# Fitting an antibody to the Mop domain of ModC

How can flexible antibody loops cover a mix of oily and polar groups without leaving buried hydrogen-bonding atoms unpaired? That is the problem posed by this site, built from strands, helices and loops, on the Mop domain of the molybdenum import ATP-binding protein ModC from *Aliivibrio fischeri*.

Target sequence: HSSIRNILPVVIEDLSEDKENDVVAVKLNLSGHVLWANITLWARDELQLGIGQSWFAQIKGVSVTQSD

Starting antibody Fv: VH: QVQLVESGGGVVRPGRSLRLSCAASGFIKNNLQLNWVRQAPGKGLEWVAYILIVLNKIYYRDSVKGRFTISRDDSKNTLYLQMNSLRTEDTAVYYCARFMEVLFLYGLPFHEDPVWGLGTTVTVSS VL: DIVMTQSPLSLSVTPGEPASISCRSSQSLQDSFGNNYLDWYLQKPGHSPQLLIYLASNRASGVPDRFSGSGSGTEYTLKISRVEAEDVGVYYCMQDIGDTVTFGQGTKLEIK

This is the structural model for those sequences.
Amino acid sequence: HSSIRNILPVVIEDLSEDKENDVVAVKLNLSGHVLWANITLWARDELQLGIGQSWFAQIKGVSVTQSD
Amino acid sequence: QVQLVESGGGVVRPGRSLRLSCAASGFIKNNLQLNWVRQAPGKGLEWVAYILIVLNKIYYRDSVKGRFTISRDDSKNTLYLQMNSLRTEDTAVYYCARFMEVLFLYGLPFHEDPVWGLGTTVTVSS
Amino acid sequence: DIVMTQSPLSLSVTPGEPASISCRSSQSLQDSFGNNYLDWYLQKPGHSPQLLIYLASNRASGVPDRFSGSGSGTEYTLKISRVEAEDVGVYYCMQDIGDTVTFGQGTKLEIK
């Protein structure tokens, strides 16, 4: 069992390599929110990240909150 | 890229209200979390409140609970801090800030770059 | 709230010499995955705070490698291997593991 943090579904909407900075820009849809994140080329390759994939993401600094 | 600009500071007497604005250059709803941080003259940094936008959850420091309210207007890309019942100890420069937010995917971190505004000054005095 | 205590509160350093700042938390900042939710900021005179270190030991983009962070649980350290004139300002540790965020009191670094 893991520590309770916000674990939310994400879908990868776009991946693009930024050759000038040697990073991969990732467009994420996080429960209806569009986020951009830069990752290492290593992370993209290690996880075999691809457009359309569904993943779960953990967000730091927040306790899991139950809504009524 | 992303920029945060605060406004709405001023000089007011104790017991009065002010509303601070934080205008974002991108879509405000595309941020995970936005913070208000303040700094009294000659003092250290003090976190005031944040909104976790993904969950629409708002957290306040104890000393401002019930007096300060975060709200947002996505159509204007603006975060607000409504400050009621102001006290002299609320005198500070108020920053709007995005902290380094780490998003873990199978334990591998993804992050957004931190962004701080330049601040807006609030003075509460007789 | 988690109390963050910095030591020392003031530090005077000869250029080229090392500096070390400690931060102690009243509760563990470590999650069950081993991440330590402790950031270090530098606020230069007249400027907004800038991030130096996140998750205890990771340097933020553009931060020189003479800055390093270490520690876990309740005790953390920021080290500057060789202090330069541009390093003057106030250093803050910050935690954001819980529902609220707290900063340490700050450590003022000056050049001797």

Every structure and binding outcome here comes from computation, and none from experiment. Antibody residues are labelled VH or VL and numbered sequentially along each chain. Each variant is compared with the template, meaning the best design so far.

## 1. VH Lys29Ser/Tyr106Arg and VL Asp99Glu

These changes are predicted to strengthen binding, and the variant becomes the template. The starting antibody cannot be placed reliably on the target, so there are no old contacts to compare. Now VH Arg106, in CDR-H3, lies against target Trp55, a plausible pairing of a cation with an aromatic ring. VH Ser29 and VL Glu99 only graze target Val34 and Ser63, respectively. No single change can take the credit.

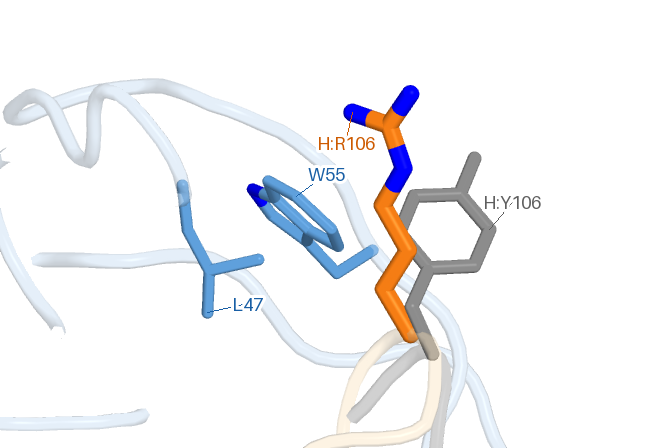
VH Tyr106Arg, with the old side chain in gray, the new one in orange, and target Leu47 and Trp55 in blue. Dashes in these pictures mark polar contacts in a single prediction; the text counts only contacts that most of the models share.

## 2. VH Phe99Leu/Glu112Asn

Predicted binding is greatly improved, and both changes are kept. Where VH Glu112 only brushed target Trp36, asparagine hydrogen-bonds to that residue's backbone and rests against target Ala37. An amide can donate a hydrogen bond, which a carboxylate cannot, and this may suit the strand. VH position 99 has no lasting target contact before or after, but the antibody shifts, so an indirect contribution is possible.

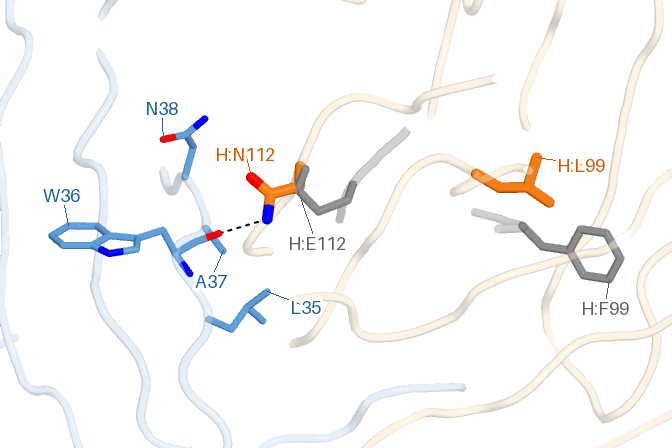
VH Glu112Asn and Phe99Leu, shown with target Leu35, Trp36, Ala37 and Asn38.

## 3. VH Leu105Val/Pro109Val

This variant is predicted to bind much more weakly and is dropped. VH Val105 meets target Leu47, Trp55 and Ala57 just as leucine did, and VH position 109 still skims target Asn38 and Ile39. These contacts do not explain the loss. Perhaps the shorter valine fills its space less well, or proline is needed to shape CDR-H3.

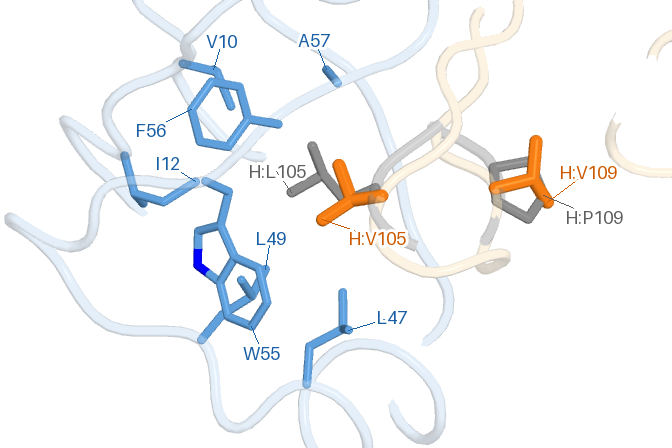
VH Leu105Val/Pro109Val, with target residues including Leu47, Trp55 and Ala57.

## 4. VH Asn30Ser and VL Glu99Asp

Predicted binding is essentially unchanged, so the template stays. VL Glu99 has no stable contact in the template, whereas aspartate touches target His1 and hydrogen-bonds to target Ser2. VH position 30 stays in light contact with target Val34 and Leu35. The new bonds may earn little because a chain end tends to be mobile and well hydrated.

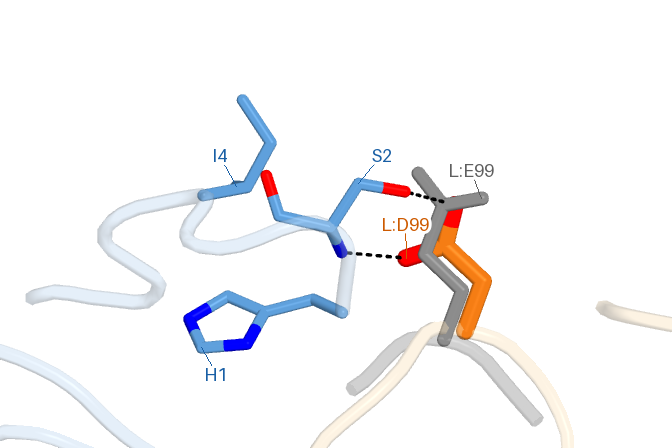
VL Glu99Asp beside target His1, Ser2 and Ile4.

## 5. VH Leu55Glu/Leu103Ile

The pair is predicted to be harmless but brings no clear gain, and is not kept. VH Leu55 lay against target Asn6, Leu8 and Ile59, while glutamate offers only a hydrogen bond to that asparagine. VH position 103 moves from target Leu28 to Leu35 and Ile59. Losses and gains in nonpolar contact may roughly cancel.

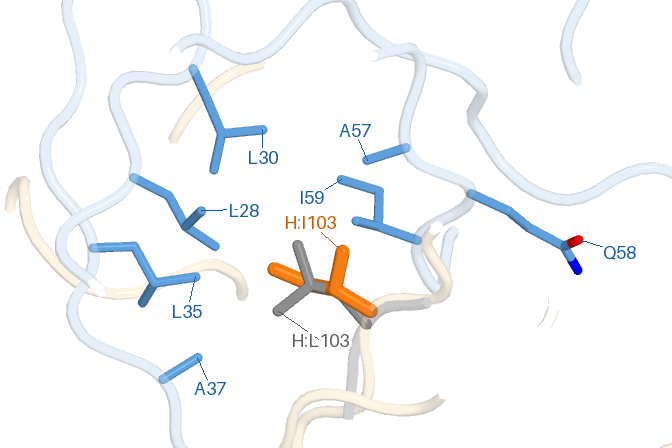
VH Leu103Ile among target residues including Leu28, Leu35 and Ile59.

## 6. VH Val102Leu/Pro109Phe

Together these changes are predicted to be very harmful, and the template stands. VH Val102 hardly reached target Ile59; leucine contacts target Lys60 and forms a backbone hydrogen bond with it. However, VH Phe109 loses proline's light touch on target Asn38 and Ile39, and the antibody repositions. As in variant 3, losing the proline accompanies a large setback. This suggests that its rigid ring organizes the loop, although neither variant isolates it.

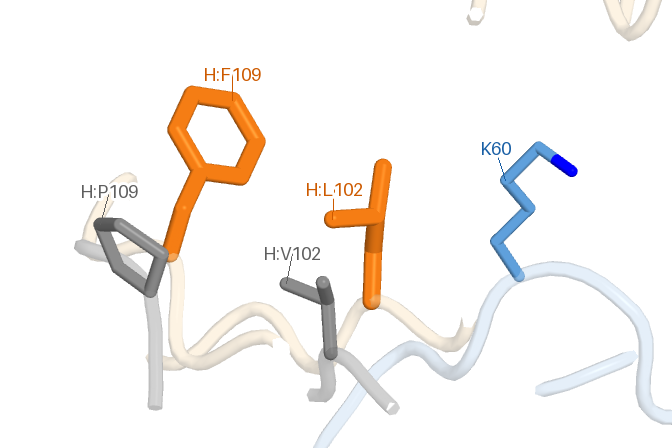
VH Val102Leu/Pro109Phe, shown with target Lys60.

## 7. VH Val54Leu/Leu108Tyr

The variant is predicted to bind about as well as the template, which is retained. VH Tyr108 covers the same helical patch as leucine: target Trp42, Ala43, Glu46 and Leu47. That surface appears to accept either large, uncharged side chain. VH Leu54 keeps valine's contacts with target Leu30 and His33 but loses target Leu8.

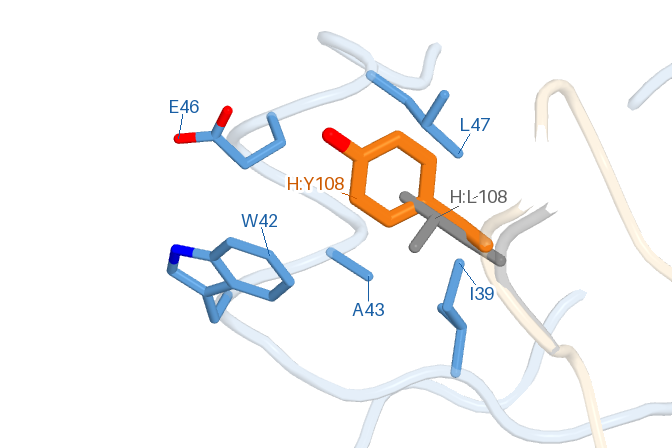
VH Leu108Tyr with target Ile39, Trp42, Ala43, Glu46 and Leu47.

## 8. VH Leu103Trp/Phe110Tyr

Predicted binding is sharply reduced, and neither change is kept. VH Trp103 reaches beyond leucine's partner, target Leu28, to target Leu35, Trp36, Ala37, Ala57 and Ile59. Meanwhile VH Tyr110 holds target Ala37 and Ile39 but gives up phenylalanine's contacts with target Val26, Leu28 and Leu49, and the binding geometry shifts. The bulky tryptophan may crowd its neighbor out, or the tyrosine hydroxyl may be unwelcome in an oily pocket.

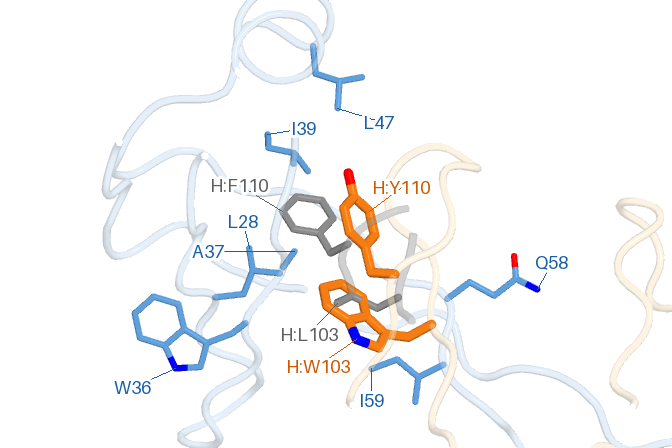
VH Leu103Trp/Phe110Tyr amid target residues including Leu28, Ala37, Ile39 and Ile59.

## 9. VH Leu103Ile/His111Val

This combination is predicted to be helpful and becomes the template. VH Val111 keeps the backbone pairing with target Asn38 but loses histidine's other contacts there. VH Ile103 sits more loosely against target Leu28 than leucine did, and lightly meets target Leu35, Ala57 and Gln58. Neither site explains the gain directly. Nearby, VH Val102 gains a backbone hydrogen bond with target Lys60, and VH Phe104 meets target Gln58, so the whole loop may be better seated.

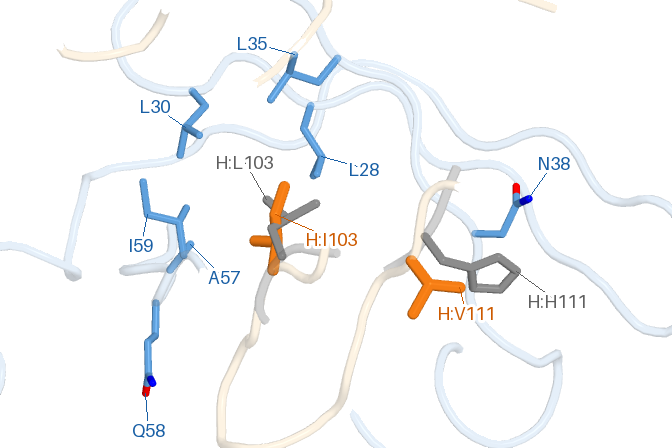
VH Leu103Ile/His111Val with target residues including Leu28, Asn38 and Gln58.

## 10. VH Leu108Tyr and VL Phe33Asn

The variant is predicted to bind slightly more tightly, and both changes are carried forward. VL Phe33 leaned on target Gln58, whereas asparagine hydrogen-bonds to it, a natural match between amides. VH Tyr108 again keeps leucine's helical partners. The new bond is a plausible source of the small gain, but it is not tested alone.

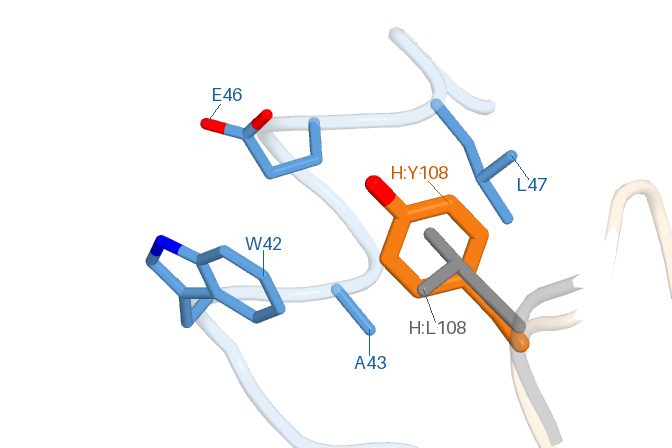
VH Leu108Tyr facing target Trp42, Ala43, Glu46 and Leu47.

## 11. VH Tyr108Arg and VL Asp31His

These changes are predicted to weaken binding and are discarded. VH Arg108 still contacts target Trp42, Ala43 and Leu47, and now forms a salt bridge with target Glu46. VL His31, like aspartate, hydrogen-bonds to target Gln58, and also touches target Ser3. The loss is not obvious from these contacts. The salt bridge may not repay the cost of removing water from its charges, and elsewhere VH Leu32 and Leu55 lose their hold on target Ile59.

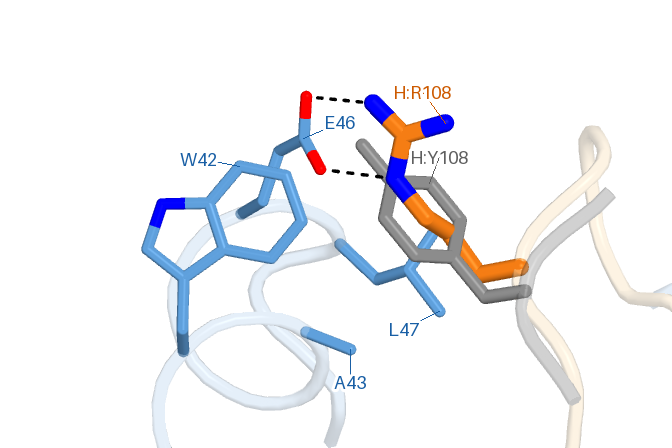
VH Tyr108Arg alongside target Trp42, Ala43, Glu46 and Leu47.

## 12. VH Asn30Val/Leu52Asn

The predicted effect is about neutral, leaving the template in place. VH Val30 replaces asparagine's packing against target Val34 with a backbone hydrogen bond. VH Asn52 gives up leucine's contacts with target Ile59 and Lys60 and only just reaches target Val62. New contacts from VH Ile28 and Ser29 to target Trp36 may compensate.

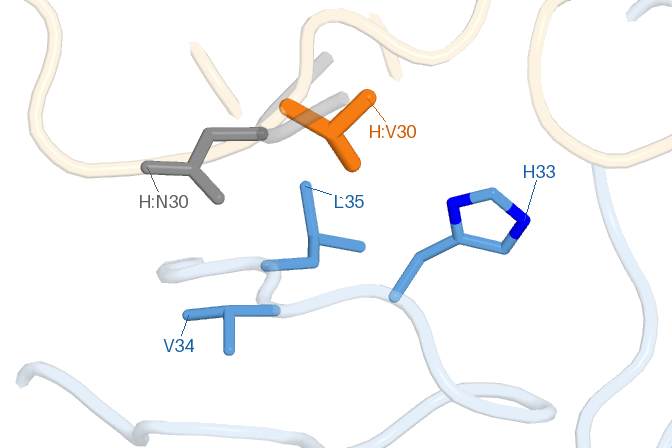
VH Asn30Val next to target His33, Val34 and Leu35.

## 13. VH Phe110Asp and VL Asp31His/Tyr37Ser

This variant is predicted to bind far worse and is rejected. No reliable complex emerges, so only the old contacts can be read. VH Phe110 sat among target Val26, Leu28, Ile39, Leu47 and Leu49, where burying a carboxylate would probably be costly. VL Asp31 and Tyr37 both hydrogen-bonded to target Gln58, and the tyrosine also to the backbone of target Gly61, so the VL changes may share the blame.

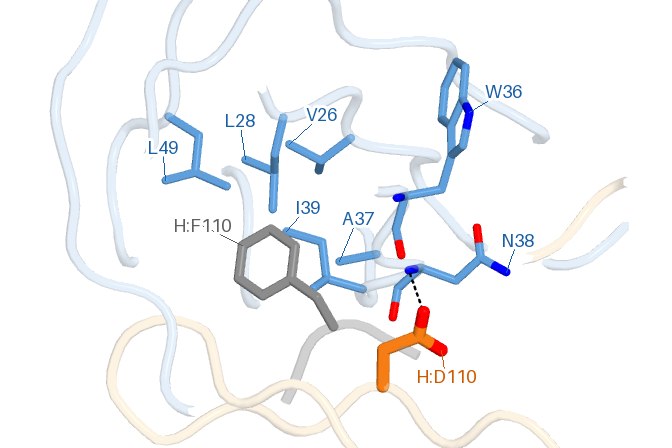
VH Phe110Asp with target residues including Val26, Leu28, Ile39 and Leu49.

## 14. VH Asn30Val/Asn31Leu/Phe110Glu

Predicted binding is again greatly reduced, and the template is kept. The variant has no trustworthy placement on the target. In the template, VH Asn30 rests on target Val34, and VH Asn31 scarcely meets target Leu35. Since VH Asn30Val is tolerated in variant 12, the likeliest cause is the acid replacing VH Phe110, though VH Asn31Leu cannot be excluded.

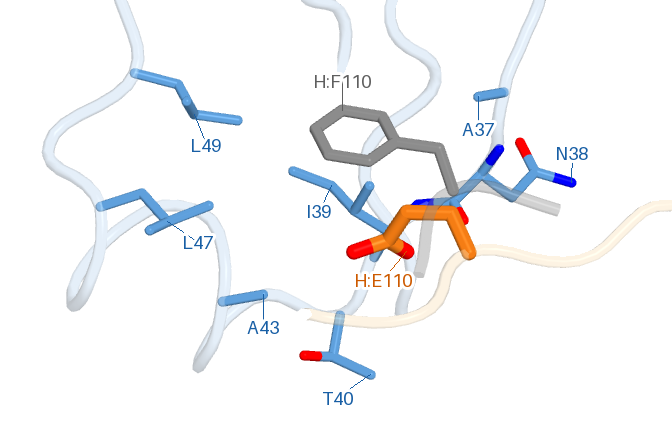
VH Phe110Glu with target residues including Ile39, Leu47 and Leu49.

## The final design and what the target wants

Variant 10 is the best overall. It is predicted to bind far better than the starting antibody, with a confidently modelled interface. It carries VH Lys29Ser/Phe99Leu/Leu103Ile/Tyr106Arg/Leu108Tyr/His111Val/Glu112Asn and VL Phe33Asn/Asp99Glu.

Final sequence: VH: QVQLVESGGGVVRPGRSLRLSCAASGFISNNLQLNWVRQAPGKGLEWVAYILIVLNKIYYRDSVKGRFTISRDDSKNTLYLQMNSLRTEDTAVYYCARLMEVIFLRGYPFVNDPVWGLGTTVTVSS VL: DIVMTQSPLSLSVTPGEPASISCRSSQSLQDSNGNNYLDWYLQKPGHSPQLLIYLASNRASGVPDRFSGSGSGTEYTLKISRVEAEDVGVYYCMQDIGETVTFGQGTKLEIK

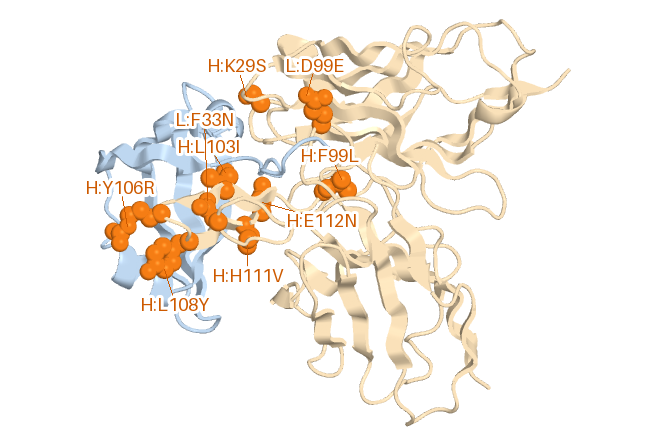
The whole final complex, with the target in pale blue, the antibody in pale orange, and side chains that differ from the start as orange spheres.

The predictions favor a CDR-H3 that lays well-fitted nonpolar side chains across the target. At VH 110 they favor phenylalanine, in the pocket around target Val26, Leu28 and Leu49. They also favor a medium aliphatic residue at VH 103, leucine at VH 105 and arginine at VH 106 beside target Trp55, and tyrosine or leucine at VH 108 on the helix. Proline at VH 109 probably supports this arrangement. From the other loops, VH Leu32, Leu52, Val54 and Leu55 extend the nonpolar cover around target Leu8 and Ile59.

The favored design also pairs the target's polar groups. The backbones of VH Phe104 and Val111 bond to those of target Gln58 and Asn38, and VH Asn112 bonds to the backbone of target Trp36. VL Asp31, Asn33 and Tyr37 hydrogen-bond to target Gln58, while VH Gln33 and VL Asp96 engage target Lys60.

The predictions argue most consistently against an acid at VH 110 and against replacing VH Pro109. They also disfavor VH Trp103 combined with VH Tyr110, and VH Arg108 combined with VL His31. Because every variant combines changes, these position-by-position preferences remain inferences.